# Antibody replacements against a bacterial DUF6883 domain

The target is a bacterial DUF6883 domain-containing protein: MKLPNAEQLVVGREKIEDYLLNPTHRYGASKAHCFGQFGFRAEHWELLAQSLREHGQLHEVTKVKQSVFGPRYEVDGTLPAPDGRTPRVRTVWQHDRGQQLAPRLVTAYPLEEVEP

The starting antibody Fv, with VH and VL each numbered sequentially, is: VH: EVQLQESGPSLVKPSQTLSLTCSVTGDSFSDAIWSWIRKFPGNKLEYMGYILSSGGAYYHPSLKSRISITRDTSKNQHYLQLSSVTTEDTATYYCANYAGSYWGEGTLVTVSA VL: DIVLTQSPATLSVTPGDSVSLSCRASQSVELFIHWYQQKSHESPRLLIKYASILASGIPSRFSGSGSGTDFTLSINSVETEDFGMYFCQQYTSLPRTFGGGTKLEIK

Predicted starting complex, target first:
């Protein structure tokens, strides 16, 4: 199955700049380091945001968990990076109660891979 | 529905600067990454570069010394400038979104004396 | 730069025939290939994204397959509106590159 309303997935600028590409974030610093090694940069946040939206549109849902705010989806698959690599990434999406909105990105992280 | 339209001169002299405008209408403009692509005589396509909503740009390495892509968010427009043109820059120029799902109609630019 | 080689350069067919167009990459692009159609005097039209996903509004007679370096666009029962140019495009690495195209023409 695919994410619902996948053509309208929401990836917020603050999620990218303040969390996923912020090397000083208490919970996101390791993710920022990993994405940075693939060539993603906070000053070009739009590239990671677009890649994560495409990741959610193209790959199938691998897990669904219920939460107090509605269903939470996990999506695993490859994502093209600026340095030409295609790391395997997990994206996590929340579909908030109300169902008129497309899912929004909660987090993303590369799955463990051996670097060449 | 997003629509793109290129505009600008169809004839440019060698050594001058080619300047084109892409006008965007629709509801997705502010989050988009916008690209310029050209098609040479003989059906060869070249991805020239893109511009981000933040104003950052990527340029094809072969064009990097001559190309500028800029934007005006208040007008929903982005611009291509290619300096020091030669007859080898004769092509149909397209603007498109980064995903490639929306393309302008294209504009033929001929570079000749 | 990743080079995409399309074959054949020209394919002459009668409406109703089924055809396959090849795109081969100089190095792995995983599944990050788009296919475009371009008819005379028109802009490119996205047909297939991510090697095999039909773009919005594209007839089901179009399909894509392949991975890594070897990709195929198939048209089941060619219709008269299908004649024109077909391009593959990789988006794994910058610069994004296009194949040289296959011209589909009426026999």
């Amino acid at each position: 199955m695919k994410l619902p309303n996948a053509e309208q997935l929401v990836v917020g600028r603050e999620k990218i700049e303040d969390y996923l590409l912020n090397p000083t974030h208490r919970y996101g610093a390791s993710k920022a380091h990993c994405f940075g090694q693939f060539g993603f940069r906070a000053e070009h946040w739009e590239l990671l945001a677009q890649s994560l939206r495409e990741h959610g549109q193209l790959h199938e849902v691998t897990k669904v968990k219920q939460s107090v705010f509605g269903p939470r989806y996990e999506v695993d698959g490859t994502l093209p990076a600026p340095d030409g690599r295609t790391p395997r990434v997990r994206t996590v999406w929340q579909h908030d109660r109300g169902q008129q909105l497309a899912p929004r990105l909660v987090t993303a992280y590369p799955l463990e891979e051996v670097e060449p | 529905e997003v629509q793109l339209q290129e505009s600008g001169p169809s004839l440019v002299k060698p050594s001058q600067t080619l300047s084109l405008t892409c006008s965007v209408t629709g509801d997705s403009f502010s989050d988009a990454i916008w690209s310029w692509i050209r098609k040479f005589p003989g059906n060869k396509l070249e991805y020239m570069g893109y511009i981000l909503s933040s104003g950052g740009a990527y340029y094809h390495p072969s064009l990097k010394s001559r190309i500028s892509i800029t934007r005006d968010t208040s007008k929903n427009q982005h611009y291509l400038q290619l300096s020091s043109v030669t007859t080898e820059d004769t092509a149909t120029y397209y603007c498109a979104n980064y995903a490639g799902s929306y393309w302008g109609e294209g504009t033929l630019v001929t570079v000749s004396a | 730069d990743i080079v995409l080689t399309q074959s054949p350069a020209t394919l002459s067919v009668t409406p109703g025939d089924s055809v396959s167009l090849s795109c081969r990459a100089s190095q792995s692009v995983e599944l990050f290939i788009h296919w475009y159609q371009q008819k005379s005097h028109e802009s490119p039209r996205l047909l297939i994204k991510y090697a095999s996903i039909l773009a919005s509004g594209i007839p089901s007679r179009f399909s894509g397959s392949g991975s890594g370096t070897d990709f195929t666009l198939s048209i089941n029962s060619v219709e008269t509106e299908d004649f024109g140019m077909y391009f593959c495009q990789q988006y794994t690495s910058l610069p994004r590159t296009f194949g040289g195209g296959t011209k589909l023409e009426i026999k």

Every structure and binding outcome here is a computational prediction, and none comes from an assay.

## CDR-H3, CDR-L1 and the tyrosines at position 50

What does VH Y98K do in CDR-H3? The variant ranks far worse than its parent, the starting design. The tyrosine rests against Q50 on a target helix, whereas with lysine the complex cannot be modelled reliably. A long, positively charged side chain seems a poor match for this spot.

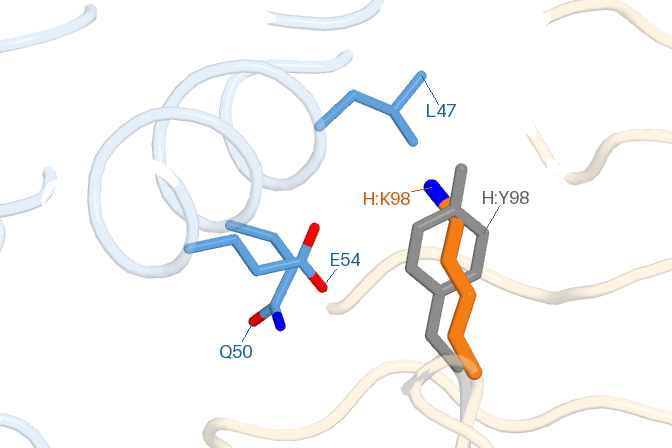
VH Y98K is overlaid on the parent's pose near target L47, Q50 and E54, with the old side chain gray, the new one orange and the target's residues blue. The close-ups each come from a single predicted structure, whose polar contacts are dashed; the text goes by what most predictions agree on, which may be fewer bonds.

How does VL L31Q, in CDR-L1, fare? It is predicted to bind more tightly and becomes the parent. Neither leucine nor glutamine keeps a steady contact with the target, so the contacts do not explain the gain. Perhaps a polar side chain simply suits the loop better.

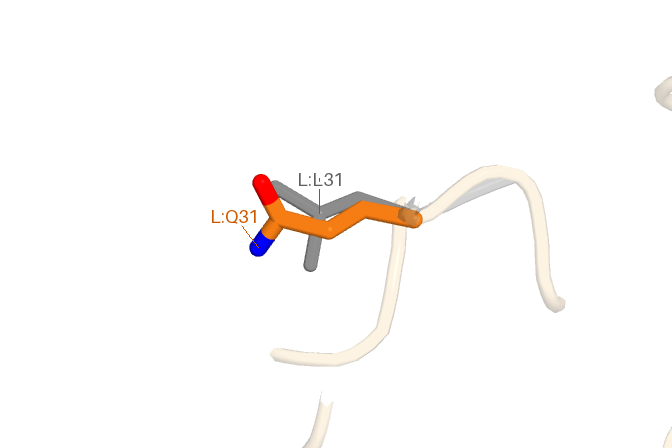
VL L31Q is shown with no target residue near enough to draw.

What happens with VH Y50K in CDR-H2? The predicted effect is strongly negative. The parent's ring lies against target L47, and the lysine variant finds no dependable binding orientation. Putting a charge beside that leucine while removing a broad aromatic surface is a plausible cause.

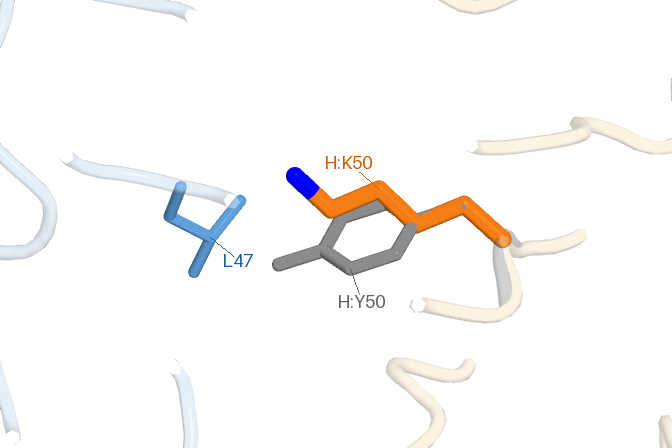
VH Y50K is laid onto the parent's pose beside target L47.

And VH D31L/VL Y50V, in CDR-H1 and CDR-L2? This pair ranks much worse, with no convincing model of the complex. VH D31 has no stable target contact, but VL Y50 touches target L58 and H59 and hydrogen-bonds to T78. Valine has neither the reach nor the hydroxyl, which makes it the likelier culprit, although the pair does not separate the two effects.

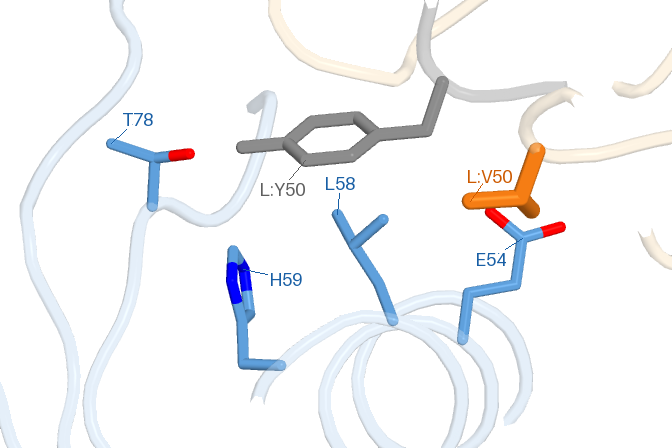
VL Y50V is shown with target E54, L58, H59 and T78.

## CDR-H2 and the light-chain loops

Where does VH L52T/VL S93A, in CDR-H2 and CDR-L3, leave the design? It ranks better, and both replacements are carried forward. VH L52 lies against target H44, E46 and L47, while threonine concentrates on E46 and adds a hydrogen bond to it. VL S93 only grazes target G84, and alanine brushes the loop from A81 to G84.

The surroundings shift too. VH Y50 moves from target L47 to H44, where it packs and hydrogen-bonds, and VL T92 settles against target P80. VH S53 loses a hydrogen bond to target E46, and VL I53 leaves target L58. A hydroxyl beside a carboxylate makes chemical sense, but neither replacement can be credited alone.

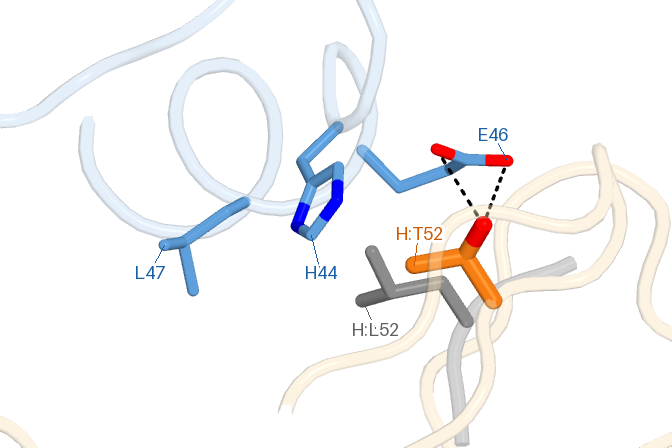
VH L52T is shown with target H44, E46 and L47.

Does the charge matter in VL E30Q, back in CDR-L1? The variant is predicted to bind more weakly. Like glutamate, glutamine hydrogen-bonds to target T78 and contacts both T78 and T86, though VL F32 loses touch with target L58. The carboxylate may be the better hydrogen-bond acceptor here, but such similar contacts leave the reason uncertain.

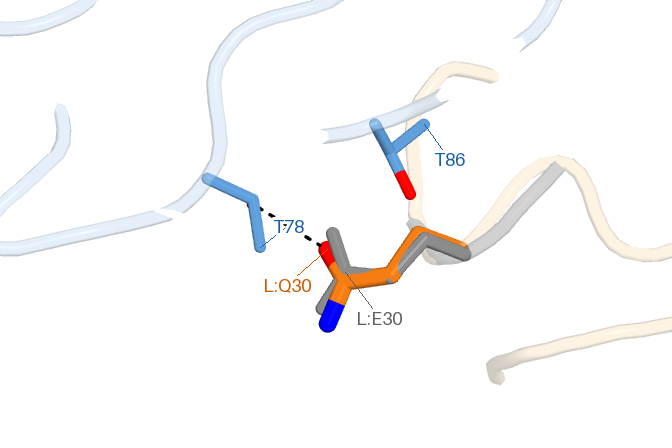
VL E30Q is shown with target T78 and T86.

What comes of VH A57L in CDR-H2? The ranking is essentially unchanged, and the parent stays. Alanine scarcely reaches target H44, whereas the leucine variant makes a backbone hydrogen bond to it and gains another between VH S30 and target R53. Added contacts need not improve predicted binding.

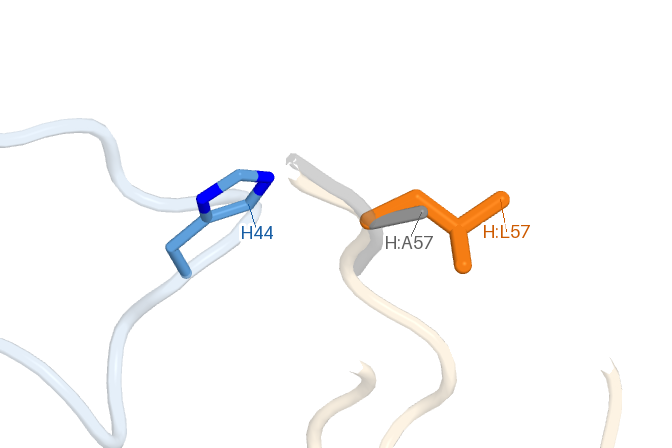
VH A57L is shown with target H44.

How does CDR-L3 respond to VL T92F? Predicted binding is much weaker. Threonine sits against target P80, but phenylalanine lies on T86 instead, and VL E30 loses its own packing there. VH Y50 also abandons target H44 for L47. New interactions from VH S54 to the target's E43 backbone and from VL K49 to target E7 do not compensate. The ring probably crowds this site enough to shift the whole Fv.

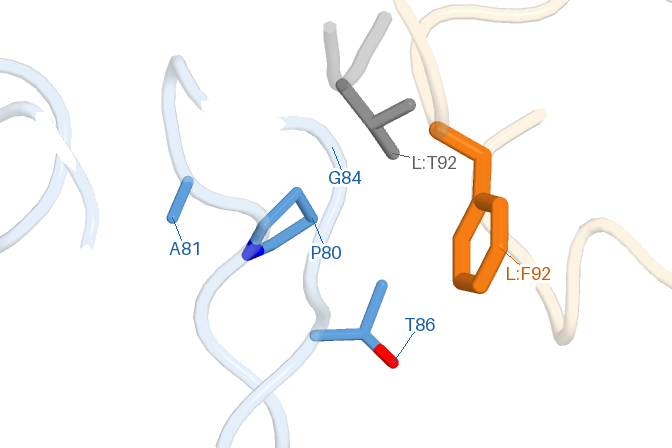
VL T92F is shown with target P80, A81, G84 and T86.

What about VH T52D? The variant ranks far below the parent and has no reliable docked structure. Threonine packs against target E46 and hydrogen-bonds to it. Aspartate would bring a negative charge up to that glutamate, so repulsion is a reasonable explanation, particularly as uncharged leucine and threonine both allow a complex.

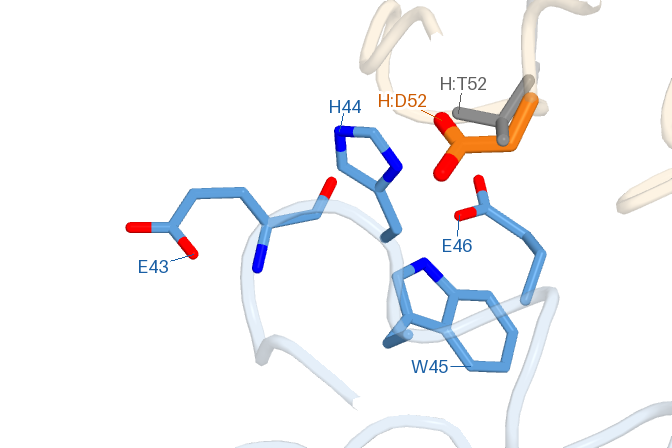
VH T52D is overlaid on the parent's pose near target E43, H44, W45 and E46.

What is the effect of VH S53L/VL L94I, in CDR-H2 and CDR-L3? The predicted effect is negative. At VH 53, serine and leucine alike make only glancing contact with target E46. At VL 94, isoleucine keeps leucine's packing and backbone-to-backbone hydrogen bond with target P82, and also reaches L47. VL F32 loses target L58, but these small shifts do not show which replacement is responsible.

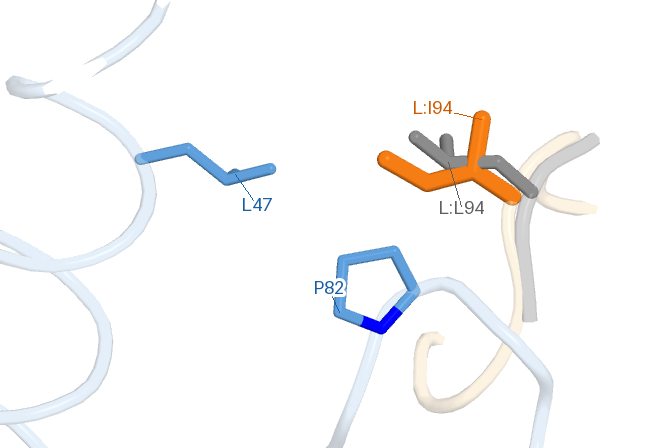
VL L94I is shown with target L47 and P82.

How does VL E30Y compare with the parent? It ranks much worse. Glutamate engages both target T78 and T86, while tyrosine packs and hydrogen-bonds only at T86. VL F32 also loses target L58, VL T92 loses target P80, and VL L94 loses its backbone bond to target P82. Together with the glutamine result, this suggests that both the charge and the shape of glutamate matter.

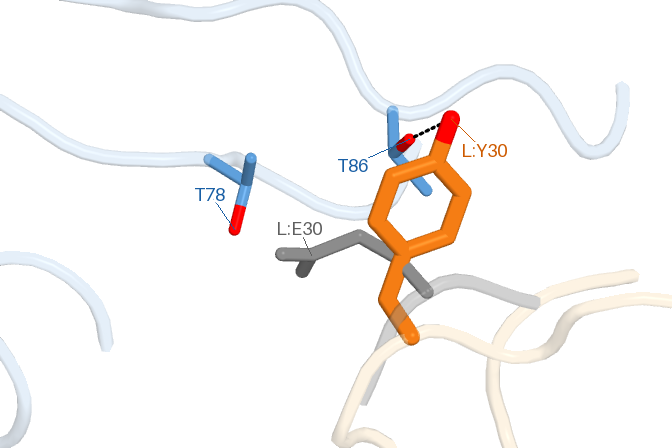
VL E30Y is shown with target T78 and T86.

## Residues facing the target's helices

What follows from changing a tyrosine in each chain, with VH Y50L/VL Y50R? The variant is predicted to bind far more weakly. At VH 50, leucine contacts target L47 in place of the tyrosine's packing and hydrogen bond at H44, although VH T52 now touches that histidine. At VL 50, arginine still lies against target L58, but brings a charge to a nonpolar partner. Either change could be costly.

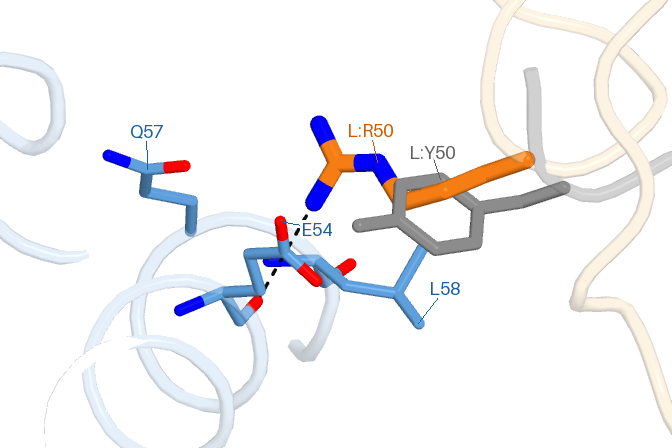
VL Y50R is shown with target E54, Q57 and L58.

How does VH Y98N turn out? It ranks better and becomes the new parent. The tyrosine, by now resting on target L47, gives way to an asparagine that packs against Q50 and hydrogen-bonds to it. VH S30 also gains a backbone hydrogen bond to target R53. Set beside lysine, this suggests that a short, neutral amide is a good partner for the target's glutamine and that no ring is needed.

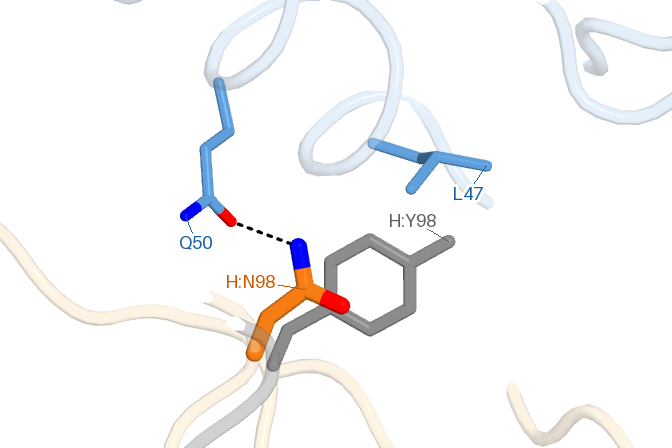
VH Y98N is shown with target L47 and Q50.

What does VH T52G/S54R do to CDR-H2? The predicted effect is strongly negative, and no trustworthy complex emerges. In the parent both residues hydrogen-bond to target E46, VH S54 through its backbone as well as its side chain. Arginine might seem a natural partner for glutamate, yet the pair removes both hydroxyls. That loss, a looser loop or arginine's bulk could each contribute.

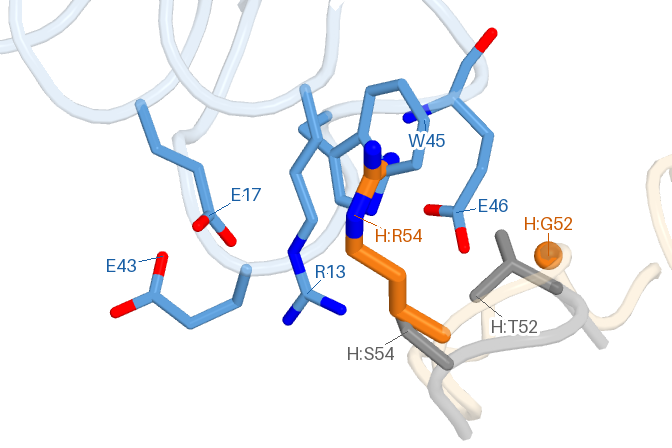
VH T52G/S54R is laid onto the parent's pose near target R13, E17, E43, W45 and E46.

## CDR-L1 and the patch around target P80

What does VL F32W change? Predicted binding is weaker. Phenylalanine spans target L58, T78, L79, P80 and T86. Tryptophan keeps all of these, reaches E54 and hydrogen-bonds to T78, while VL Y50 gains target E54 and Q57 and VL K49 forms a salt bridge with target E7. However, VL E30 loses its hydrogen bond to target T78. The larger ring may be displacing a more useful interaction.

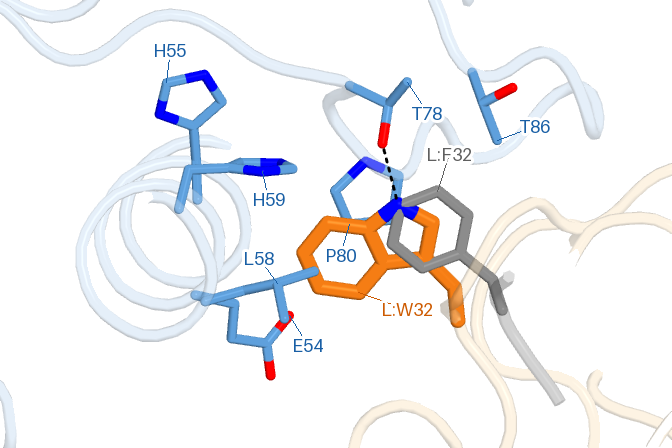
VL F32W is shown with target E54, H55, L58, H59, T78, P80 and T86.

And VL F32M? It ranks worse than the parent. Of phenylalanine's partners, methionine keeps only target L58 and P80. VL Q27, E30 and Y50 pick up contacts with target G84, P80 and E54 respectively, but VH N98 loses target Q50 and VH S30 loses target R53. With tryptophan in mind, phenylalanine appears to cover this patch best without disturbing its neighbors.

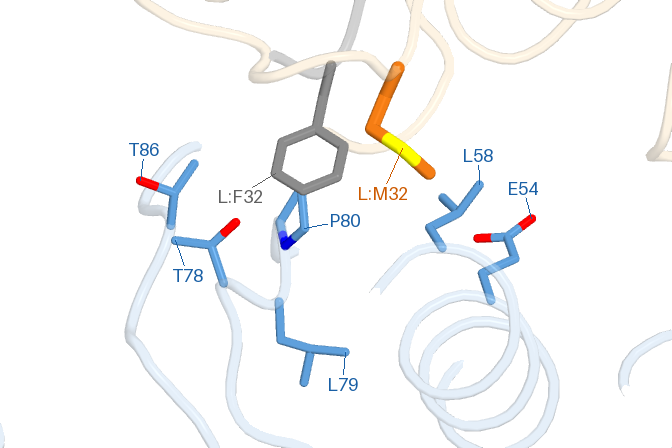
VL F32M is shown with target E54, L58, T78, L79, P80 and T86.

## The whole interface

The best design carries VH L52T/Y98N and VL L31Q/S93A. It ranks far better than the starting design, and its interface is modelled with confidence.

Its sequence is: VH: EVQLQESGPSLVKPSQTLSLTCSVTGDSFSDAIWSWIRKFPGNKLEYMGYITSSGGAYYHPSLKSRISITRDTSKNQHYLQLSSVTTEDTATYYCANNAGSYWGEGTLVTVSA VL: DIVLTQSPATLSVTPGDSVSLSCRASQSVEQFIHWYQQKSHESPRLLIKYASILASGIPSRFSGSGSGTDFTLSINSVETEDFGMYFCQQYTALPRTFGGGTKLEIK

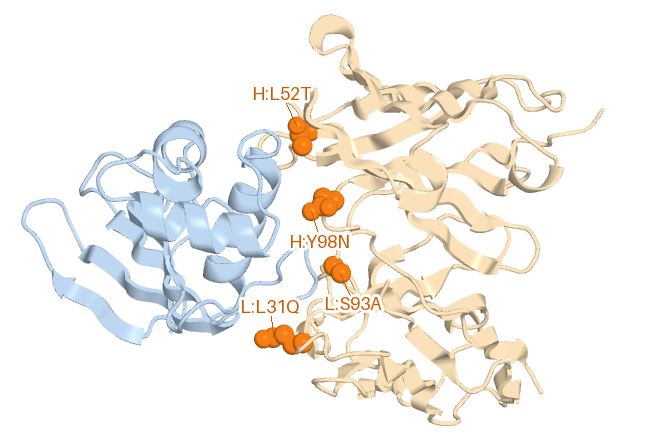
The final complex is shown with the target pale blue, the binder pale orange and the side chains that differ from the start as orange spheres.

What, then, does this target want? Along its helix from E46 to E54, the predictions favor neutral hydrogen-bonding partners: small hydroxyls at VH 52 and 54 for E46, asparagine at VH 98 for Q50, and tyrosine at VL 91 for E54. VH I33 supplies nonpolar packing against this helix, though neither it nor VL Y91 is varied here. Tyrosine is favored at VH 50 for target H44 and at VL 50 for target L58, with the VL evidence coming only from paired replacements.

From target T78 to T86, the predictions favor glutamate at VL 30, phenylalanine at VL 32 and a compact threonine at VL 92, with VL L94 meeting the backbone of target P82. They disfavor lysine at VH 50 or 98, an acid at VH 52, and larger rings at VL 30, 32 or 92. Extra contacts deserve caution whenever they come at the expense of those already in place.